# Designing a minibinder against a Maribacter heavy-metal-associated domain protein

The target is a heavy-metal-associated domain-containing protein from Maribacter, and the sequence used here may be just one domain of it.

Target sequence: MKSLLTMLSLFLFVNISLGQENQKDILSLDKNNLSMATIGIEGMACQEGCADKIASNLQHSNGVVSALVSYAEKEAVITYDAGITTPELLKNIITNTKVKDYVCTIDSITIKERIK

The starting design is an 80-residue helical minibinder: SEEEKRLVEAFEEFRGINKKFFEKGKDPKDLLERLKKLAEEMGLSPNDMFYLIALNMREAGNDREMQKFLAKAERILMDQ

Predicted starting complex, target first:
């Protein structure tokens, strides 16, 4: 069995799959509906145990393209499809995320929409 | 469509640029300036640029340093 040929075939297959997946992601969202929300968060205990959990919950919710939650900055920066979700729903995800007995509160929200 | 194919090609190109700039420790502003040049070359809109940054942030997953790098570029673009 030629191991170099096998490695080339596997490499080619992986690249094709990634390209195909990226095309679906690009085409699945209405880029003209994308908005960014910066949500101030109080009550996070640490980056790894609290902020990262909130980020994961946001990242898995419908309509969220990306979410970065920073303990140091006490904020979430979320890019989302405004045709699918809303800042109120995103706030609820944040405030409903529990790590042990911690409950986070919202300090502020700033919404920025793109110039088309 | 041609526009969708152009955007997919731009996404692939920008992924490579982002990785190179991040590994070299470049300023997020430099990444954004390079993205603007790519956008001029490929006929991309400001919304396209924002979308490309956001998609690369999504692809970075749990790589917080990569996400912070891209988020800084995203914020600079939004402030312009």
């Amino acid at each position: 069995m030629k191991s170099l040929l096998t490695m080339l075939s596997l490499f080619l297959f992986v690249n094709i799959s990634l390209g195909q997946e990226n095309q679906k992601d690009i085409l699945s969202l209405d880029k003209n509906n994308l908005s960014m929300a910066t949500i101030g968060i109080e009550g996070m205990a640490c980056q790894e145990g609290c902020a990262d959990k909130i980020a994961s919950n946001l990242q898995h919710s419908n309509g969220v393209v990306s979410a970065l939650v920073s303990y140091a900055e006490k904020e979430a920066v979320i890019t989302y499809d405004a045709g699918i979700t809303t800042p109120e729903l995103l706030k609820n995800i944040i405030t409903n995320t529990k790590v042990k007995d911690y409950v986070c509160t919202i300090d502020s929200i700033t919404i920025k929409e793109r110039i088309k | 469509s041609e526009e969708e194919k152009r955007l997919v090609e731009a996404f692939e190109e920008f992924r490579g640029i982002n990785k190179k700039f991040f590994e070299k420790g470049k300023d997020p502003k430099d990444l954004l300036e390079r993205l603007k040049k790519l956008a001029e070359e490929m006929g991309l809109s400001p919304n396209d640029m924002f979308y490309l940054i956001a998609l690369n942030m999504r692809e970075a997953g749990n790589d917080r340093e990569m996400q912070k790098f891209l988020a800084k570029a995203e914020r600079i673009l939004m402030d312009q």

The site spans helices, strands and loops of the target. It includes helical residues I26, L27 and K31, and strand residues L34, M36, V65, L68, V77 and T79, with charged side chains such as D52, E75 and K112 also in reach. The binder meets it with helices 1, 3 and 4.

None of these binders has been made or tested, so every structure and outcome is computed. Each step makes one substitution in the running best and is compared with it.

## Step 1: D79N

Against the target, D79N makes for a binder predicted to be essentially unchanged. In helix 4, binder D79 forms a salt bridge with target K112, while the neutral asparagine only grazes that lysine. The ion pair seems to contribute little, and D79 stays.

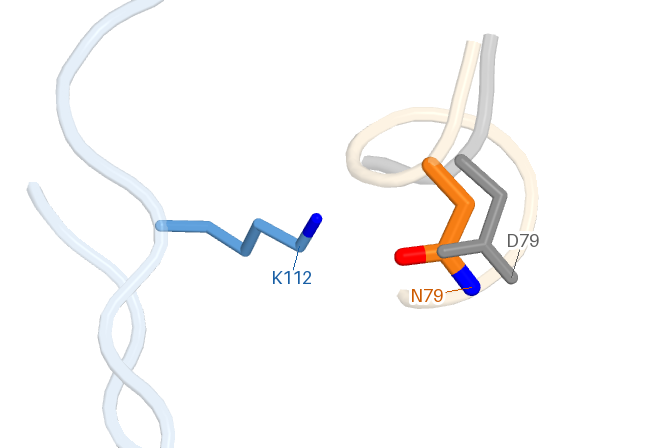
D79N beside target K112, with the old side chain in gray, the new one in orange and target residues in blue. Throughout, dashed lines are the polar contacts of just the one model drawn; a bond that most other predictions lack is treated as absent in the text.

## Step 2: E74I

Set against the running best, E74I is predicted to match it. Binder E74, in helix 4, lies against target M36 and hydrogen-bonds to target T79. Isoleucine cannot form that bond and only brushes both residues. Its hydrophobicity brings no evident gain, and the glutamate is retained.

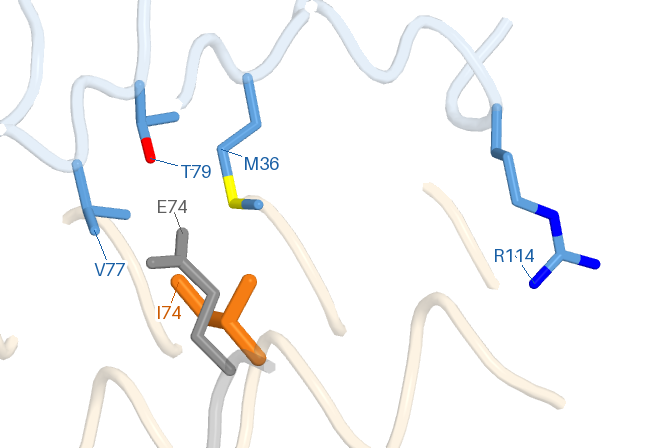
E74I with target M36, V77, T79 and R114.

## Step 3: K19R

With K19R, the binder's predicted hold on the target is about the same. Neither lysine nor arginine makes a lasting target contact from this position in helix 1. Exchanging positive side chains away from the interface offers little, and K19 remains.

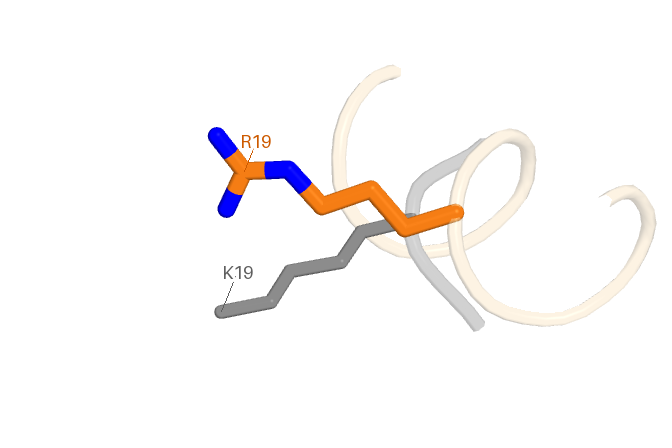
K19R, with no target residue near enough to be drawn.

## Step 4: R64N

R64N makes for a worse binder in the prediction. From helix 4, binder R64 rests against target Q47 and forms a salt bridge with target D52. The variant cannot be placed reliably on the target, so its contacts are unknown. Asparagine plausibly lacks the reach and charge this spot needs, and R64 is kept.

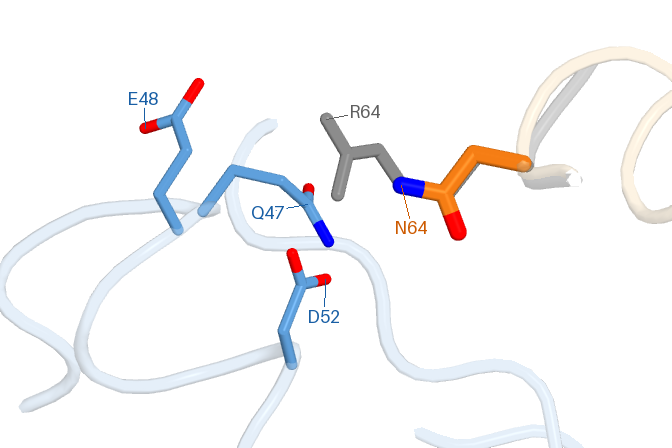
R64N with target Q47, E48 and D52.

## Step 5: A71V

A71V is predicted to outperform the running best. Binder A71, in helix 4, makes only glancing contact with target L68, whereas valine settles against target V77. Its extra methyl groups probably fill space over the strand and bury more nonpolar surface. V71 is carried forward.

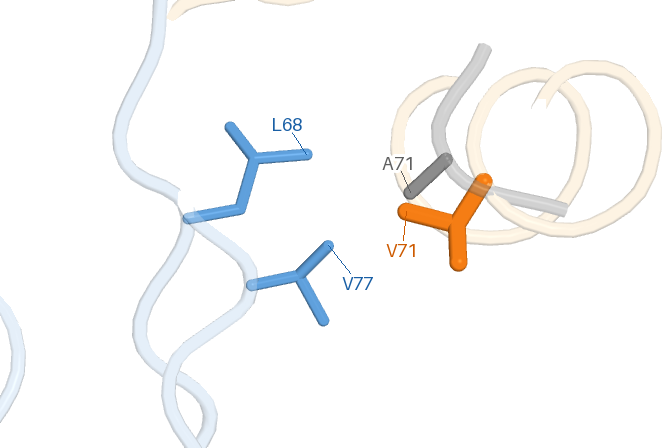
A71V with target L68 and V77.

## Step 6: F11Y

With F11Y, the modelled hold is essentially unchanged. Binder F11, in helix 1, touches target N22 and I26 in the starting design, but has no stable contact in the running best. Tyrosine finds none either. Elsewhere, binder M57 loses target S66 and binder M78 loses target R114, at no clear cost. F11 stays.

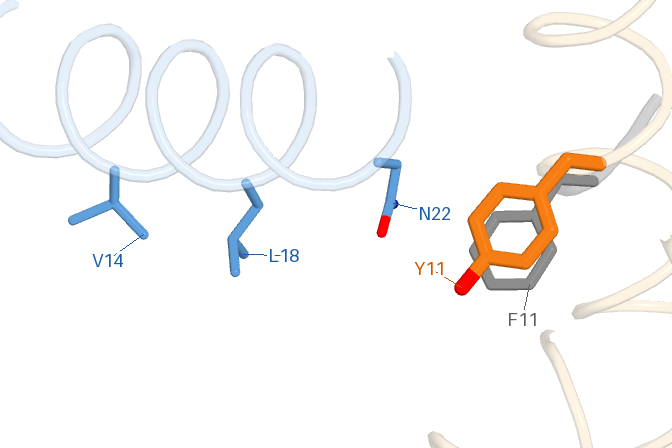
F11Y with target V14, L18 and N22.

## Step 7: R58W

Against the target, R58W makes for a binder predicted to be worse. Binder R58, in helix 3, leans on target V65 and hydrogen-bonds to the backbone of target V64 and V65. Tryptophan touches target I26 and V65 but loses those bonds. The binder also shifts, and its E4 leaves target L27. Aromatic bulk appears a poor exchange for arginine's hydrogen-bond donors, so R58 remains.

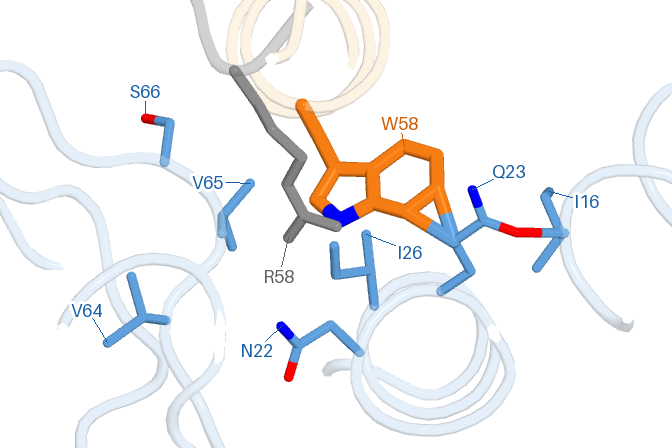
R58W with target residues including I26, V64, V65 and S66.

## Step 8: P46E

P46E is predicted to underperform the running best. Binder P46, in helix 3, just skims target R114, and the glutamate variant has no dependable modelled position. So light a contact does not explain the loss. Proline's rigid backbone may help shape this end of the helix, and it is retained.

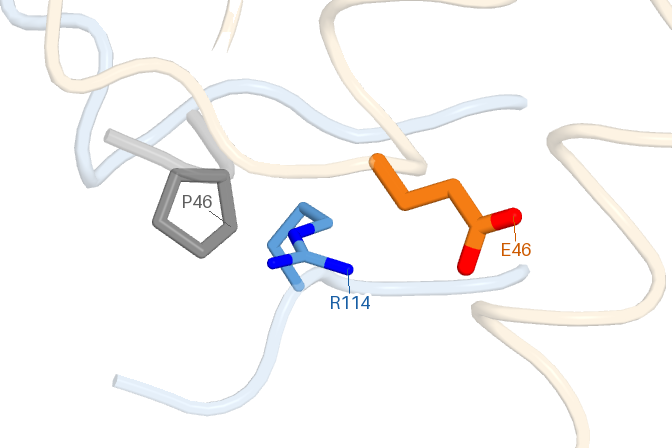
P46E near target R114, with the variant overlaid on the earlier design's pose.

## Step 9: R15F

With R15F, the expected hold stays about the same. Neither side chain engages the target consistently from helix 1, and binder R58 loses its packing against target V65 without a clear penalty. An aromatic ring with no partner seems to add nothing, and R15 is kept.

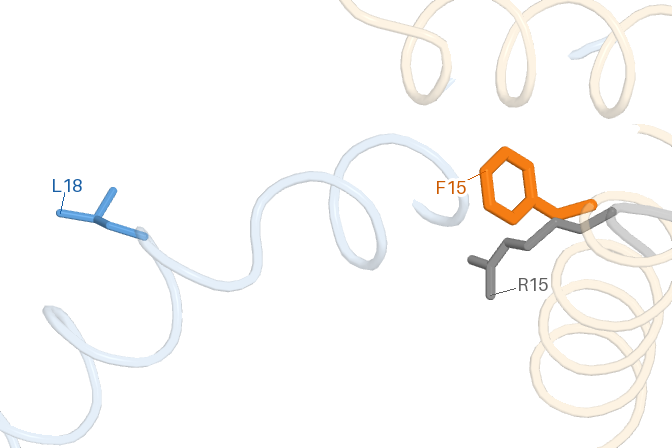
R15F with target L18.

## Step 10: N47H

N47H makes for a far worse binder in the prediction. Binder N47, in helix 3, sits against target K31 and hydrogen-bonds to target N32 and R114. With histidine, no reliable arrangement of the complex emerges. Although histidine can also hydrogen-bond, its larger ring probably cannot reproduce the compact amide's geometry. N47 stays.

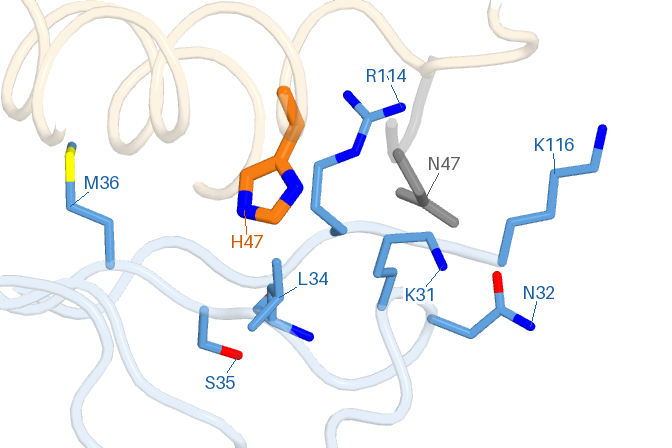
N47H among target residues including K31, N32 and R114, with the variant overlaid on the earlier design's pose.

## Step 11: Y51F

Y51F is predicted to surpass the running best. Binder Y51, in helix 3, nestles among target I26, L29, K31, L34 and V65 and hydrogen-bonds to the backbone of I26. Phenylalanine gives up that bond and trades target L29 for L27, keeping the other neighbors.

Elsewhere, binder E4 loses target L27, binder M57 loses target S66, and binder D48 loses its salt bridge with target K31. The gain despite these losses suggests that this largely nonpolar patch prefers a plain ring: a hydroxyl must shed water to be buried, and its hydrogen bond may not repay the cost. F51 is carried forward.

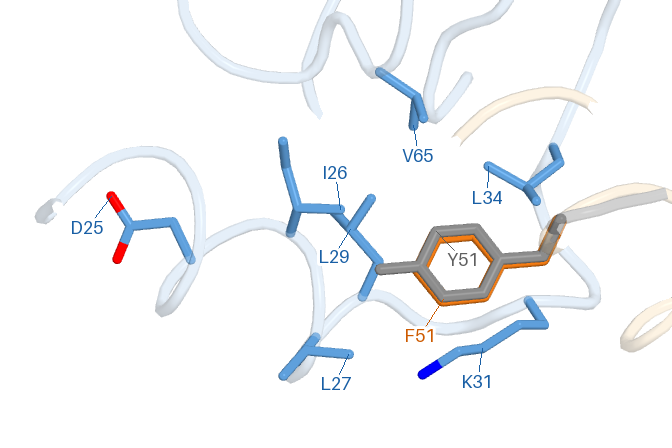
Y51F with target residues including I26, L27, L29, K31, L34 and V65.

## Step 12: A54G

With A54G, the computed hold is about the same. Binder A54, in helix 3, rests on target V65 and T79, while glycine only lightly meets target V65 and S66. The methyl group appears to matter little, and A54 remains.

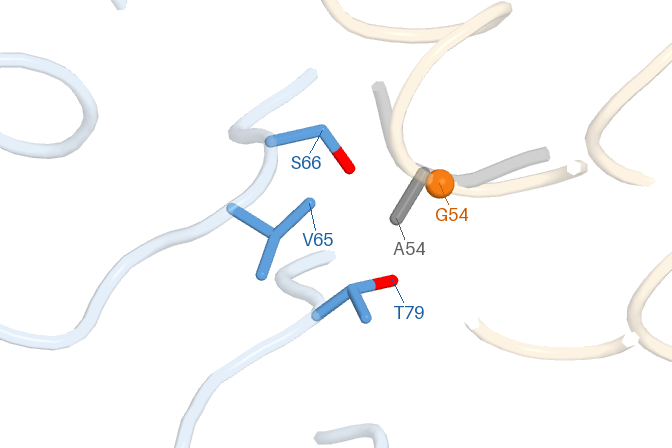
A54G with target V65, S66 and T79.

## Step 13: E12R

Against the target, E12R makes for a binder predicted to be no better or worse. Binder E12, in helix 1, grazes target L10, and arginine has no persistent contact. Binder R58 also loses its hydrogen bond to the backbone of target V64. Charge seems unimportant at position 12, and E12 is kept.

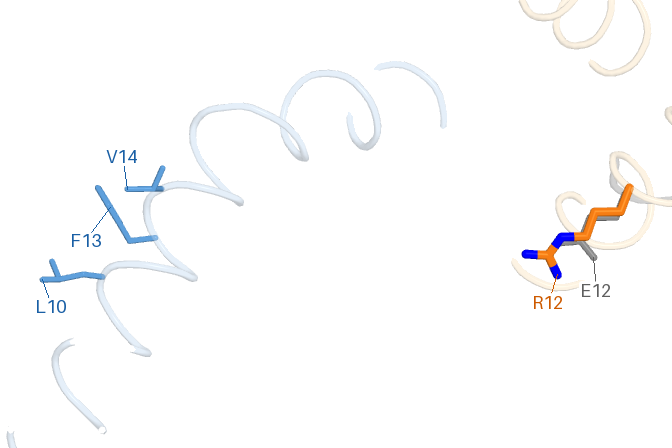
E12R with target L10, F13 and V14.

## Step 14: R58F

R58F is predicted to fall short of the running best. Here binder R58 contacts target I26 and Q59 and hydrogen-bonds to the backbone of target V64 and V65. Phenylalanine keeps only the Q59 contact. Like tryptophan, it forfeits the backbone bonds, which supports the inference that this position needs a long, flexible donor. R58 stays.

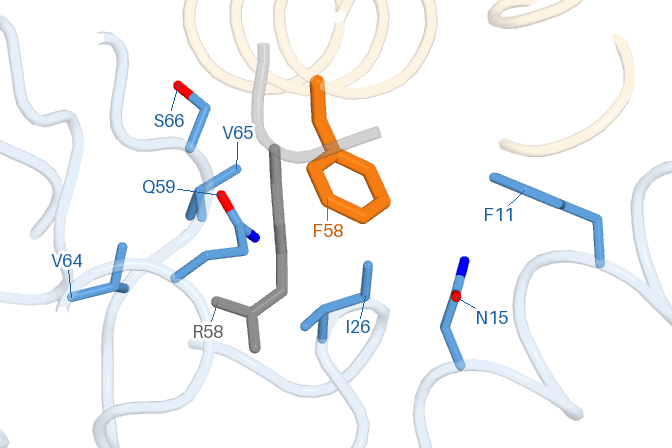
R58F with target residues including I26, Q59, V64 and V65.

## Step 15: F50T

With F50T, the predicted hold on the target tightens. Binder F50, in helix 3, spreads across target L34, S35, T79 and R114, whereas threonine touches only L34. The contacts alone do not explain the gain. The ring may crowd the strand surface, with a smaller side chain letting the helix sit more comfortably. T50 is carried forward.

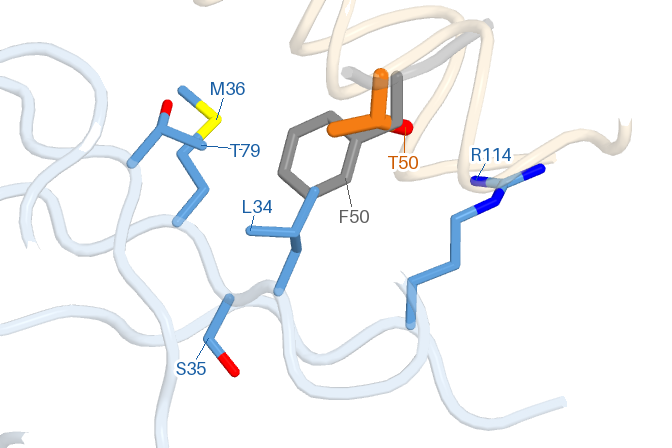
F50T with target L34, S35, M36, T79 and R114.

## Step 16: E74Q

E74Q makes for a better binder in the prediction. Glutamine keeps the glutamate's contact with target M36 but loses the hydrogen bond to target T79. Elsewhere, binder N47 gains target I115, and binder R75 loses target M36.

Isoleucine also removed the charge, in an earlier background, but hardly reached M36 and gave no gain. A neutral side chain that still lies along the methionine may therefore be what helps. Q74 is carried forward.

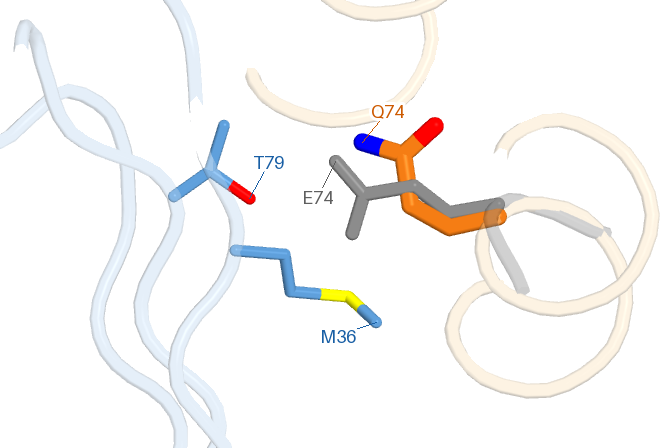
E74Q with target M36 and T79.

## The resulting design

The best design overall combines F50T, Y51F, A71V and E74Q. It is predicted to be far better than the start, and its interface is modelled with confidence.

Final sequence: SEEEKRLVEAFEEFRGINKKFFEKGKDPKDLLERLKKLAEEMGLSPNDMTFLIALNMREAGNDREMQKFLVKAQRILMDQ

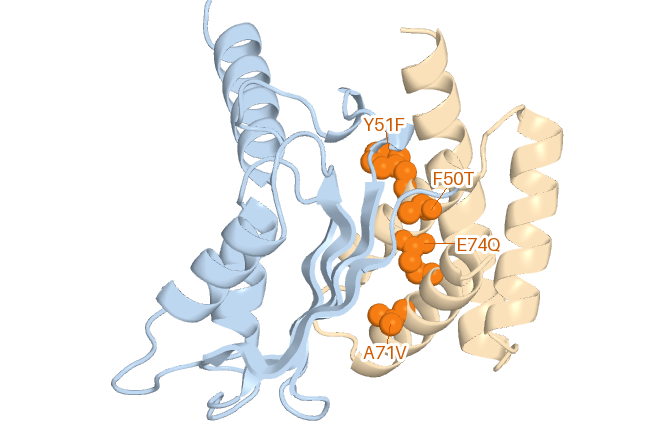
The whole final complex, with the target in pale blue, the binder in pale orange and side chains that differ from the start as orange spheres.

## What this target wants from a binder

The predictions favor an interface carried by binder helices 3 and 4. Its nonpolar contacts are best served by phenylalanine at binder position 51, among target I26, L27, L34 and V65, and valine at 71, against target V77. A small threonine is preferred to phenylalanine at 50, beside target L34, and neutral glutamine is preferred at 74, along target M36.

They also favor keeping the polar anchors: binder N47 by target N32, binder R58 at the backbone of target V65, and binder R64 paired with target D52. Binder P46 is worth preserving too. The substitutions to avoid are histidine at 47, aromatic rings at 58, asparagine at 64 and glutamate at 46.

The changes tried at binder positions 11, 12, 15, 19, 54 and 79 make little predicted difference. Across this site, the models favor a side chain whose size and polarity fit its surroundings, even when it makes fewer contacts.